The target was ribonuclease Z from Cytophagales, a member of an enzyme family that trims the 3′ ends of tRNA precursors. The site combined an exposed β-strand with a neighbouring helix and loops, and the binder was a 74-residue miniprotein.

Target sequence: MEFQVTVLGANSAIPAHGRNQTSQLVNIGNNYLLIDCGEASQIQLRKFKLKFSKIDFIFISHLHGDHYFGLMGLISSFHLHKRSRLLTIFGPNGLDEIITVQLKHSNTRLNFPLRFVPTQSDGIQLILEEKNFRVFSFPLKHRLPCTGFLIKEKPGLLNLIKEKLQETHVPIDAINKLRQGRDVLDEAGNIRFAVEEFAHPPKTPRSYAFCSDTVFDPEIVPYLEGVNLLYHEATFGQDEEKRAADTLHSTAAQAGKIASMANVGKLLLGHYSTRYQDLSPLLQEAKAEFPESYLSEEGITYEVE

Starting binder sequence: RPLTTEEAEALVAQAEEILDRLERGEEVELPEGVEIDPDLSALTFRVERDGEIVATLPIYARLSREEWEALRRR

The two are predicted to dock like this:
């Protein structure tokens, strides 16, 4: 199953230096999740030839404009392209009202149904459950109610040991049970075919966490423990630590500290201040705290490994 | 627990049936949690679980504002 993150916009409040406001496209098992929707999100989707029409889920971290101002343009484009499938939008209370007021004043009757799912900023919350994955929201510390998102694979079907199946002549209906991680019982209720004997060990489910705007907050570490890929805002360098604290943002070094404390696989930095044309100092200070740190770059696809 | 995509699609189908009946001029008793929004020409489902709103689904209709207002007065 694919599990990929493509960065559409890596900048903070204002587009600058050829970088656009925050937006990411996640592909998990051919399900397309848009996380934040900065004003250039649709343009970037087209520029990178991404599957615009397949986006069924949109997640908005908070209601600062650089995280959602592209949303109405995207909805309008879905309408003009005759979308008929359900679109689900997750975000803080009030986002549904913002969308509704704009549709009202444009006399727009959408060609497709919308579902709004409110996020809560008071704890981790399961917000989406699909066949092969779940999405949770978790609280962040920012000026507005703000959440991150945690995308976790569900356990897949097991890989069976083909030689063992052939040697034992395992029936097809028993093979299906074994793939699901179920022991096959005889009529007396005893184990006839044990999963442990006929299947390779299960693969550990992968996970991706998106930490939007937040002050340095070690209280989020339990939500992030062991995630394979972490995105964390790195709006400022450590030399601007006071400004980061005063504006409820993080430094790149602080993002690295969070990644280290949570024992993540890799850290992806973003939400860069417009003051930084050269991002290498941000990367260097994050690597000093967590060696597997990377800059998010627009149009680059990162694998969740 | 969140509303599943299948549950949401079932609500959409239910709302479309309600709207078809209303557009034919039939009297329809609206289910609990369904509101009429004449400004959008929509039936809005507000789904609660354990006292929390877990989803809001506006389903759009072809009725005029006046027709929506008349239904709401019933």
């Amino acid at each position: 199953m694919e599990f990929q993150v493509t960065v559409l916009g890596a900048n903070s409040a204002i587009p600058a230096h050829g970088r656009n406001q925050t937006s990411q496209l996640v592909n998990i098992g051919n399900n397309y999740l848009l996380i934040d929707c900065g004003e250039a999100s649709q343009i970037q989707l087209r520029k990178f030839k991404l599957k615009f029409s397949k986006i069924d889920f949109i997640f908005i971290s908070h209601l600062h404009g650089d995280h959602y101002f592209g949303l109405m343009g995207l909805i309008s484009s879905f309408h003009l392209h005759k979308r008929s499938r359900l679109l689900t939008i997750f975000g803080p209370n009030g986002l549904d009202e913002i969308i509704t007021v704009q549709l009202k004043h444009s006399n727009t009757r959408l060609n497709f149904p919308l579902r709004f799912v409110p996020t809560q900023s008071d704890g981790i919350q399961l917000i989406l459950e699909e066949k092969n994955f779940r999405v949770f929201s978790f609280p962040l510390k920012h000026r507005l109610p703000c959440t991150g998102f945690l995308i976790k694979e569900k356990p897949g079907l097991l890989n069976l040991i083909k030689e063992k199946l052939q040697e034992t002549h395992v029936p097809i209906d028993a093979i299906n049970k074994l793939r699901q991680g179920r022991d096959v019982l005889d009529e007396a209720g005893n184990i006839r075919f044990a999963v442990e004997e006929f299947a390779h060990p299960p693969k550990t489910p992968r996970s991706y966490a998106f930490c939007s705007d937040t002050v340095f907050d070690p209280e989020i570490v339990p939500y992030l423990e062991g995630v394979n890929l972490l995105y964390h805002e790195a709006t400022f360098g450590q030399d601007e630590e006071k400004r980061a604290a005063d504006t409820l943002h993080s430094t790149a070094a602080q993002a690295g500290k969070i990644a280290s404390m949570a024992n993540v696989g890799k850290l992806l930095l973003g939400h860069y201040s417009t003051r930084y044309q050269d991002l290498s100092p941000l990367l260097q200070e994050a690597k000093a705290e967590f060696p597997e740190s990377y800059l998010s770059e627009e149009g680059i696809t990162y694998e969740v490994e | 627990r969140p509303l599943t995509t299948e549950e949401a699609e079932a609500l959409v189908a239910q709302a479309e049936e309600i709207l078809d009946r209303l557009e034919r001029g039939e009297e329809v008793e609206l289910p609990e949690g369904v509101e009429i929004d004449p400004d959008l020409s929509a039936l809005t489902f507000r789904v609660e679980r354990d006292g929390e709103i877990v989803a809001t689904l506006p389903i759009y209709a072809r009725l005029s504002r006046e027709e929506w207002e008349a239904l709401r007065r019933r």

All structures and binding outcomes described here were computed, with no affinity measurements behind them.

In the starting model, the binder's third strand ran alongside the target strand, with a backbone hydrogen bond joining binder Thr56 to target Phe116. Binder Leu3, Thr4, Thr5, Ala8, Ala55 and Leu57 gathered around target Arg115. Further along, binder Leu40 rested on the target helix, while binder Ser41, Tyr60 and Ala61 met the loop carrying target Arg109.

The first variant, A61G, removed a methyl group from a binder loop residue whose backbone hydrogen-bonded to target Arg109. It ranked better and became the running best. Gly61 only grazed Arg109, and binder Thr4 lost its backbone hydrogen bond to target Arg115. These contacts did not explain the gain, although glycine may have let the loop take a less strained shape.

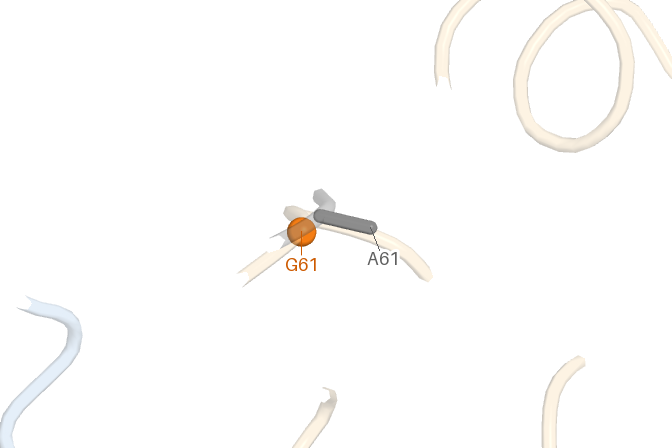
A61G, with the old side chain in gray and the new in orange; target residues, blue in close-ups, are here too distant to be drawn. Dashes in these pictures mark polar contacts in a single prediction; the description keeps to bonds found in a majority of the models.

T5N altered the binder's first helix, where threonine hydrogen-bonded to target Arg115 and Glu130. Predicted affinity decreased sharply, and the mutation was dropped. Asn5 bonded to Arg115 alone. Binder Tyr60 gained a hydrogen bond to target Thr100, but binder Arg62 approached the like charge of target Arg109, and target Lys104 lost its salt bridge with binder Asp39 and its packing with binder Leu40. Asparagine probably could not reproduce the geometry with which threonine engaged both partners.

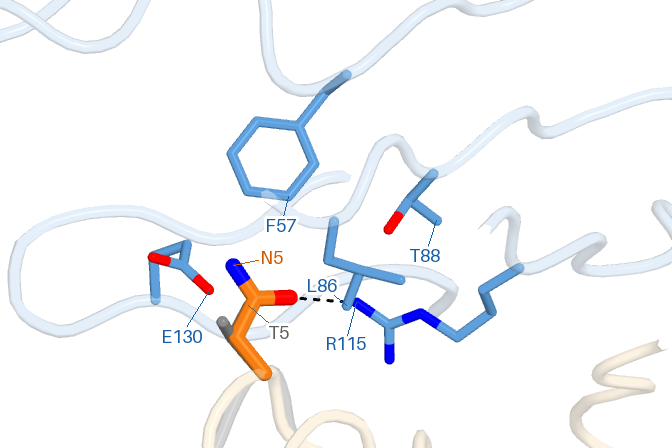
T5N, shown with target Phe57, Leu86, Thr88, Arg115 and Glu130.

In the same helix, A8I enlarged an alanine that lay against target Arg115. This variant was far less likely to bind, by the model, and was set aside. It could not be placed reliably on the target, so its contacts were unknown. A bulky, β-branched side chain may not have fitted where a methyl group had.

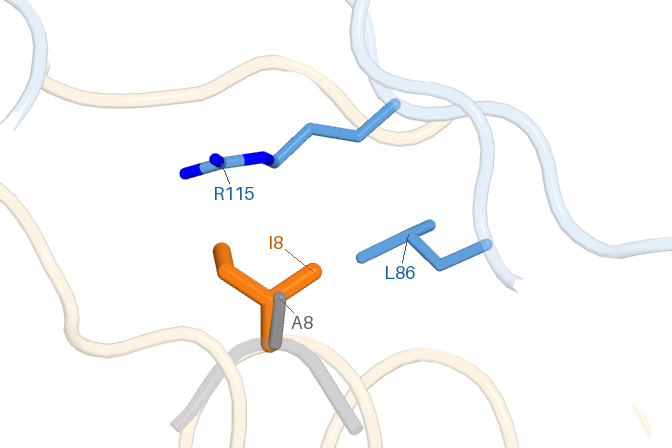
A8I, shown with target Leu86 and Arg115.

Two binder loop mutations came together in L40F and L63I. Leu40 had nestled against target Thr100 and Lys104, and the backbone of Leu63 had hydrogen-bonded to target Arg109. The pair ranked far worse, and both leucines stayed. No dependable arrangement of the complex emerged. The aromatic ring might have crowded the target helix, or isoleucine might have distorted its loop, but the effects could not be separated.

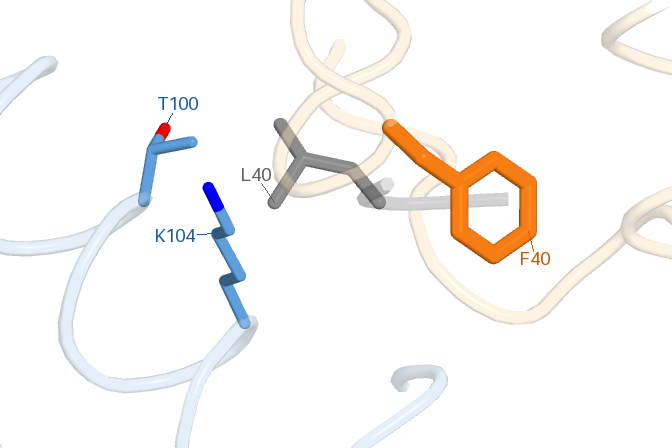
L40F, with the variant superimposed on the earlier design's pose, beside target Thr100 and Lys104.

G61P returned to the binder glycine that lightly brushed target Arg109. The mutation was predicted to diminish binding, so glycine remained. Pro61 made similarly faint contact, while binder Thr5 lost its hydrogen bond to target Arg115, and binder Asp39 and Leu40 no longer packed against target Lys104. Since glycine outranked both alanine and proline, this position may have favored backbone angles that other residues adopt less easily.

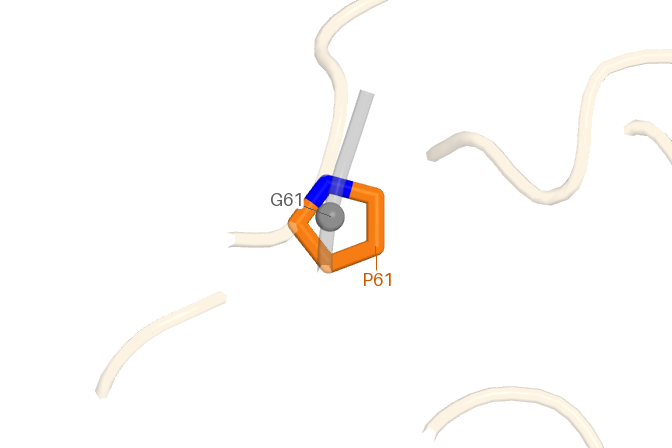
G61P, with no target residue near enough to draw.

The next variant combined P2H and I53M. Binder Pro2 sat against target Leu126 and Ile127, whereas Ile53, in the binder's third strand, just reached target Pro118. Predicted affinity decreased steeply, and neither mutation was kept. His2 only skimmed target Leu126, Ile127 and Glu129, Met53 remained marginal, and binder Ser41 lost its hydrogen bond to target Arg109. Replacing a compact nonpolar ring with polar histidine plausibly loosened a hydrophobic contact, though methionine could also have contributed.

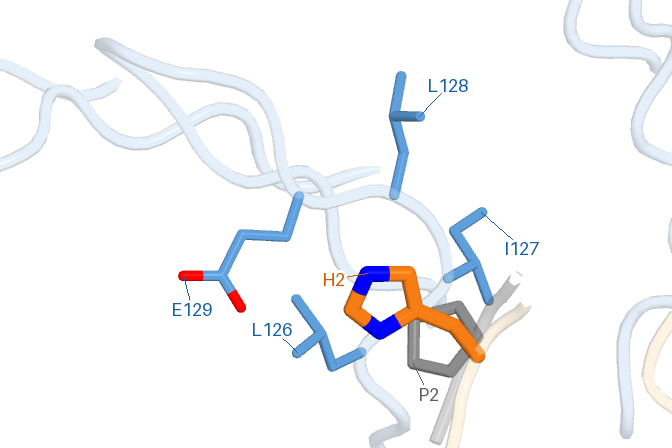
P2H, shown with target Leu126, Ile127, Leu128 and Glu129.

R46E reversed a charge in the binder's second strand, at a residue with no persistent target contact. It ranked far worse and was discarded. Glu46 also lacked a steady partner. Binder Pro2 and Glu9 picked up packing with target Leu128 and Leu86, respectively, but binder Thr5 lost its bond to target Arg115, and binder Asp39 parted from target Lys104. The cause was probably indirect, perhaps a disturbed binder fold or a less favorable charge near target Asp96.

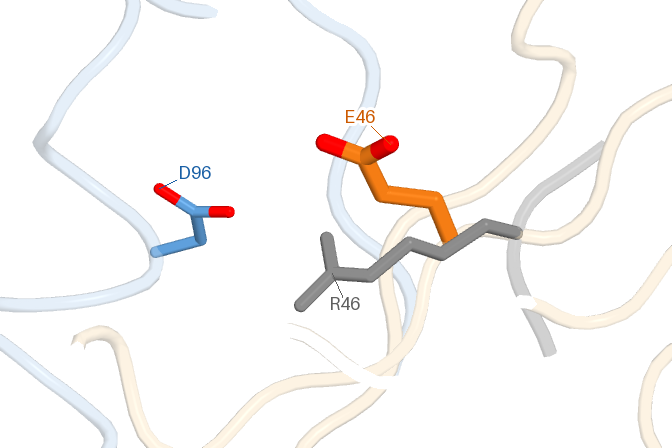
R46E, shown with target Asp96.

R62P replaced a binder loop arginine that made glancing contact with target Arg109. By the model, the variant was less likely to bind, and the running best stood. Pro62 leaned on target Lys104, binder Pro2 reached target Leu128, and binder Glu23 formed a salt bridge with target Arg109. However, binder Asp37 neared the like charge of target Glu97, and binder Asp39 and Thr5 lost their respective links to target Lys104 and Arg115. Proline seemingly shifted the interface at a cost the new contacts could not repay.

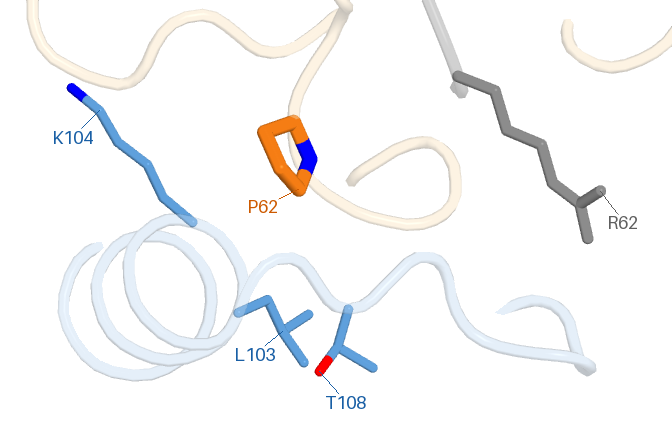
R62P, with the old binder superimposed on the new pose, beside target Leu103, Lys104 and Thr108.

Y60F removed the hydroxyl from a tyrosine in the binder's third strand that rested on target Arg109 and Leu110. It was predicted to boost binding and joined A61G in the running best. Phe60 kept both contacts, and binder Pro58 regained packing against target Leu114. The ring was apparently the useful part, and a hydroxyl, which is costly to bury without a partner, may have suited these partly nonpolar surroundings poorly.

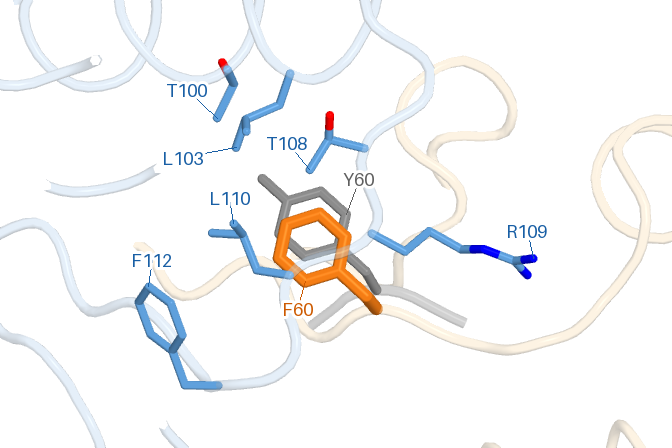
Y60F, shown with target Thr100, Leu103, Thr108, Arg109, Leu110 and Phe112.

L3A and R46L were then tried together. Binder Leu3, in the N-terminal loop, hydrogen-bonded through its backbone to target Arg115, while binder Arg46 still had no lasting partner on the target. Predicted affinity decreased greatly, and the pair was rejected. The model found no trustworthy placement for this binder. Leucine may have helped position the loop backbone, and both variants lacking Arg46 fared badly, but neither mutation could be blamed alone.

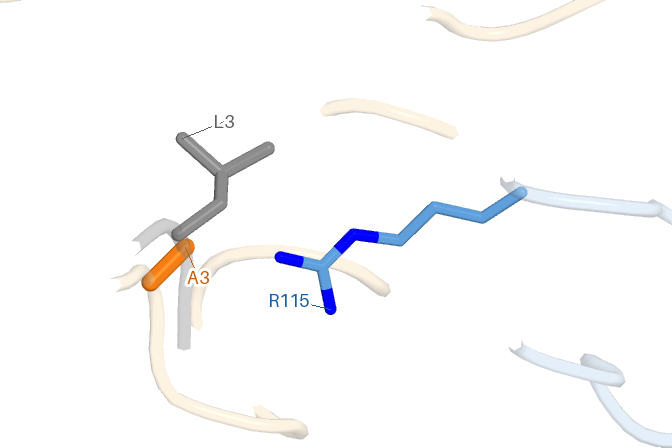
L3A, shown with target Arg115.

I53E put a carboxylate into the binder's third strand, where isoleucine had scarcely met target Pro118. The model judged this variant far less likely to bind, so isoleucine was retained. The bound arrangement was uncertain, and the small original contact did not explain the loss. Isoleucine favors β-strands and may have supported the binder's own fold, an idea also consistent with the earlier variant containing I53M.

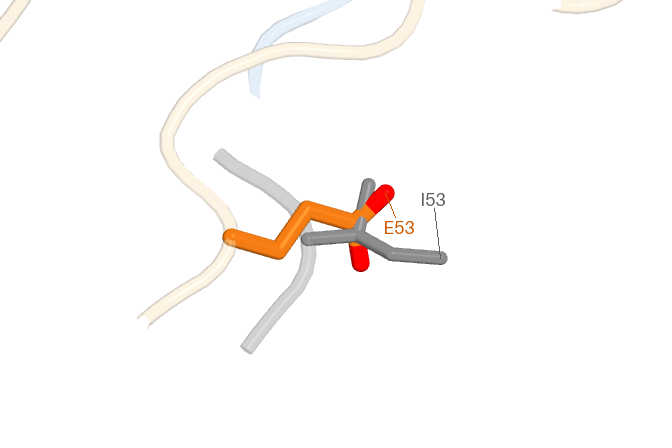
I53E, with no target residue within drawing range.

S41D changed a serine in the binder's second strand that, in the running best, packed against target Arg109. The variant ranked far worse and was not carried forward. Asp41 formed no salt bridge with that arginine and merely grazed target Lys104, although binder Pro2 gained contact with target Leu128. The position may have needed a small, neutral residue, since opposite charges help little when geometry keeps them from pairing.

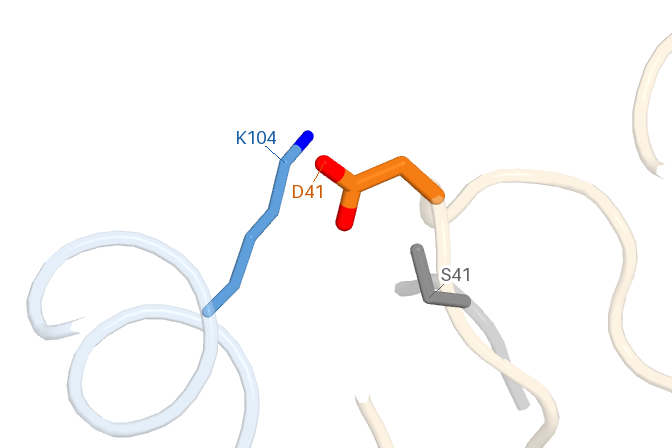
S41D, with the old binder superimposed on the new pose, beside target Lys104.

E52R and P58R introduced two arginines into the binder's third strand. Glu52 had lightly touched target Gln120, and Pro58 had lain against target Leu114 and Phe116. Predicted affinity increased, and both mutations entered the running best. Arg52 had no steady target contact. Arg58 formed a salt bridge with target Asp96, packed against target Thr100 and made a backbone hydrogen bond with target Leu114, which binder Phe60 now also contacted. Unlike proline, arginine has a backbone NH available for strand pairing. That made P58R the likelier contributor, although no variant isolated it.

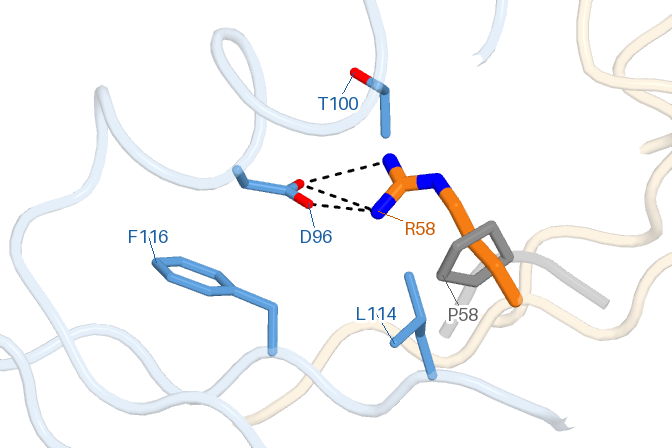
P58R, shown with target Asp96, Thr100, Leu114 and Phe116.

A55S added a hydroxyl to an alanine in the same binder strand that abutted target Arg115. Predicted affinity was essentially unchanged, and alanine stayed. Ser55 hydrogen-bonded to Arg115 and binder Pro2 reached target Leu128, while binder Phe60 lost contact with target Leu114. The new bond may only have offset the lost packing and the cost of stripping water from the hydroxyl.

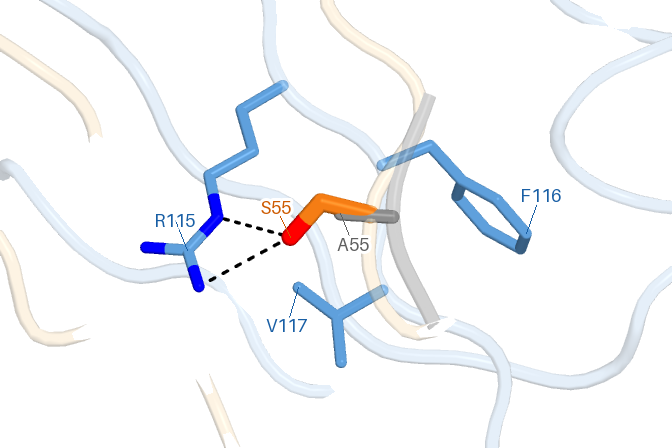
A55S, shown with target Arg115, Phe116 and Val117.

The best design overall carried E52R, P58R, Y60F and A61G. It ranked far better than the start, and its interface was modelled with confidence.

Final binder sequence: RPLTTEEAEALVAQAEEILDRLERGEEVELPEGVEIDPDLSALTFRVERDGRIVATLRIFGRLSREEWEALRRR

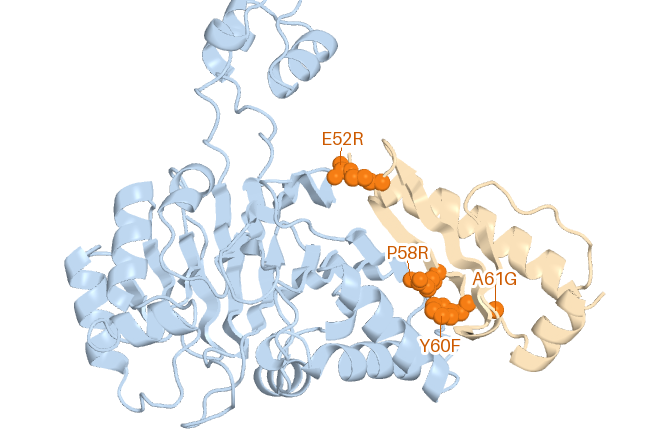
The final complex, with the target in pale blue, the binder in pale orange and side chains that differ from the start as orange spheres.

For this target, the predictions favored a binder strand whose backbone paired with target Leu114 and Phe116 through binder positions 58 and 56. In the best design, binder Arg58 also reached target Asp96, and phenylalanine at position 60 lay among target Leu103, Arg109, Leu110 and Leu114, followed by a flexible glycine. Around target Arg115, the preferred binder residues were small: alanine at position 8, alanine or serine at 55, and threonine at 5, where it bonded to target Glu130. Binder Pro2 and Leu40 supplied nonpolar packing on the flanks, and binder Asp39 paired with target Lys104.

The predictions disfavored bulk at binder position 8, asparagine at 5, proline at 61 or 62, and acidic residues at 41, 46 or 53. They also favored keeping binder Arg46 and Ile53, even though these made little or no contact with the target.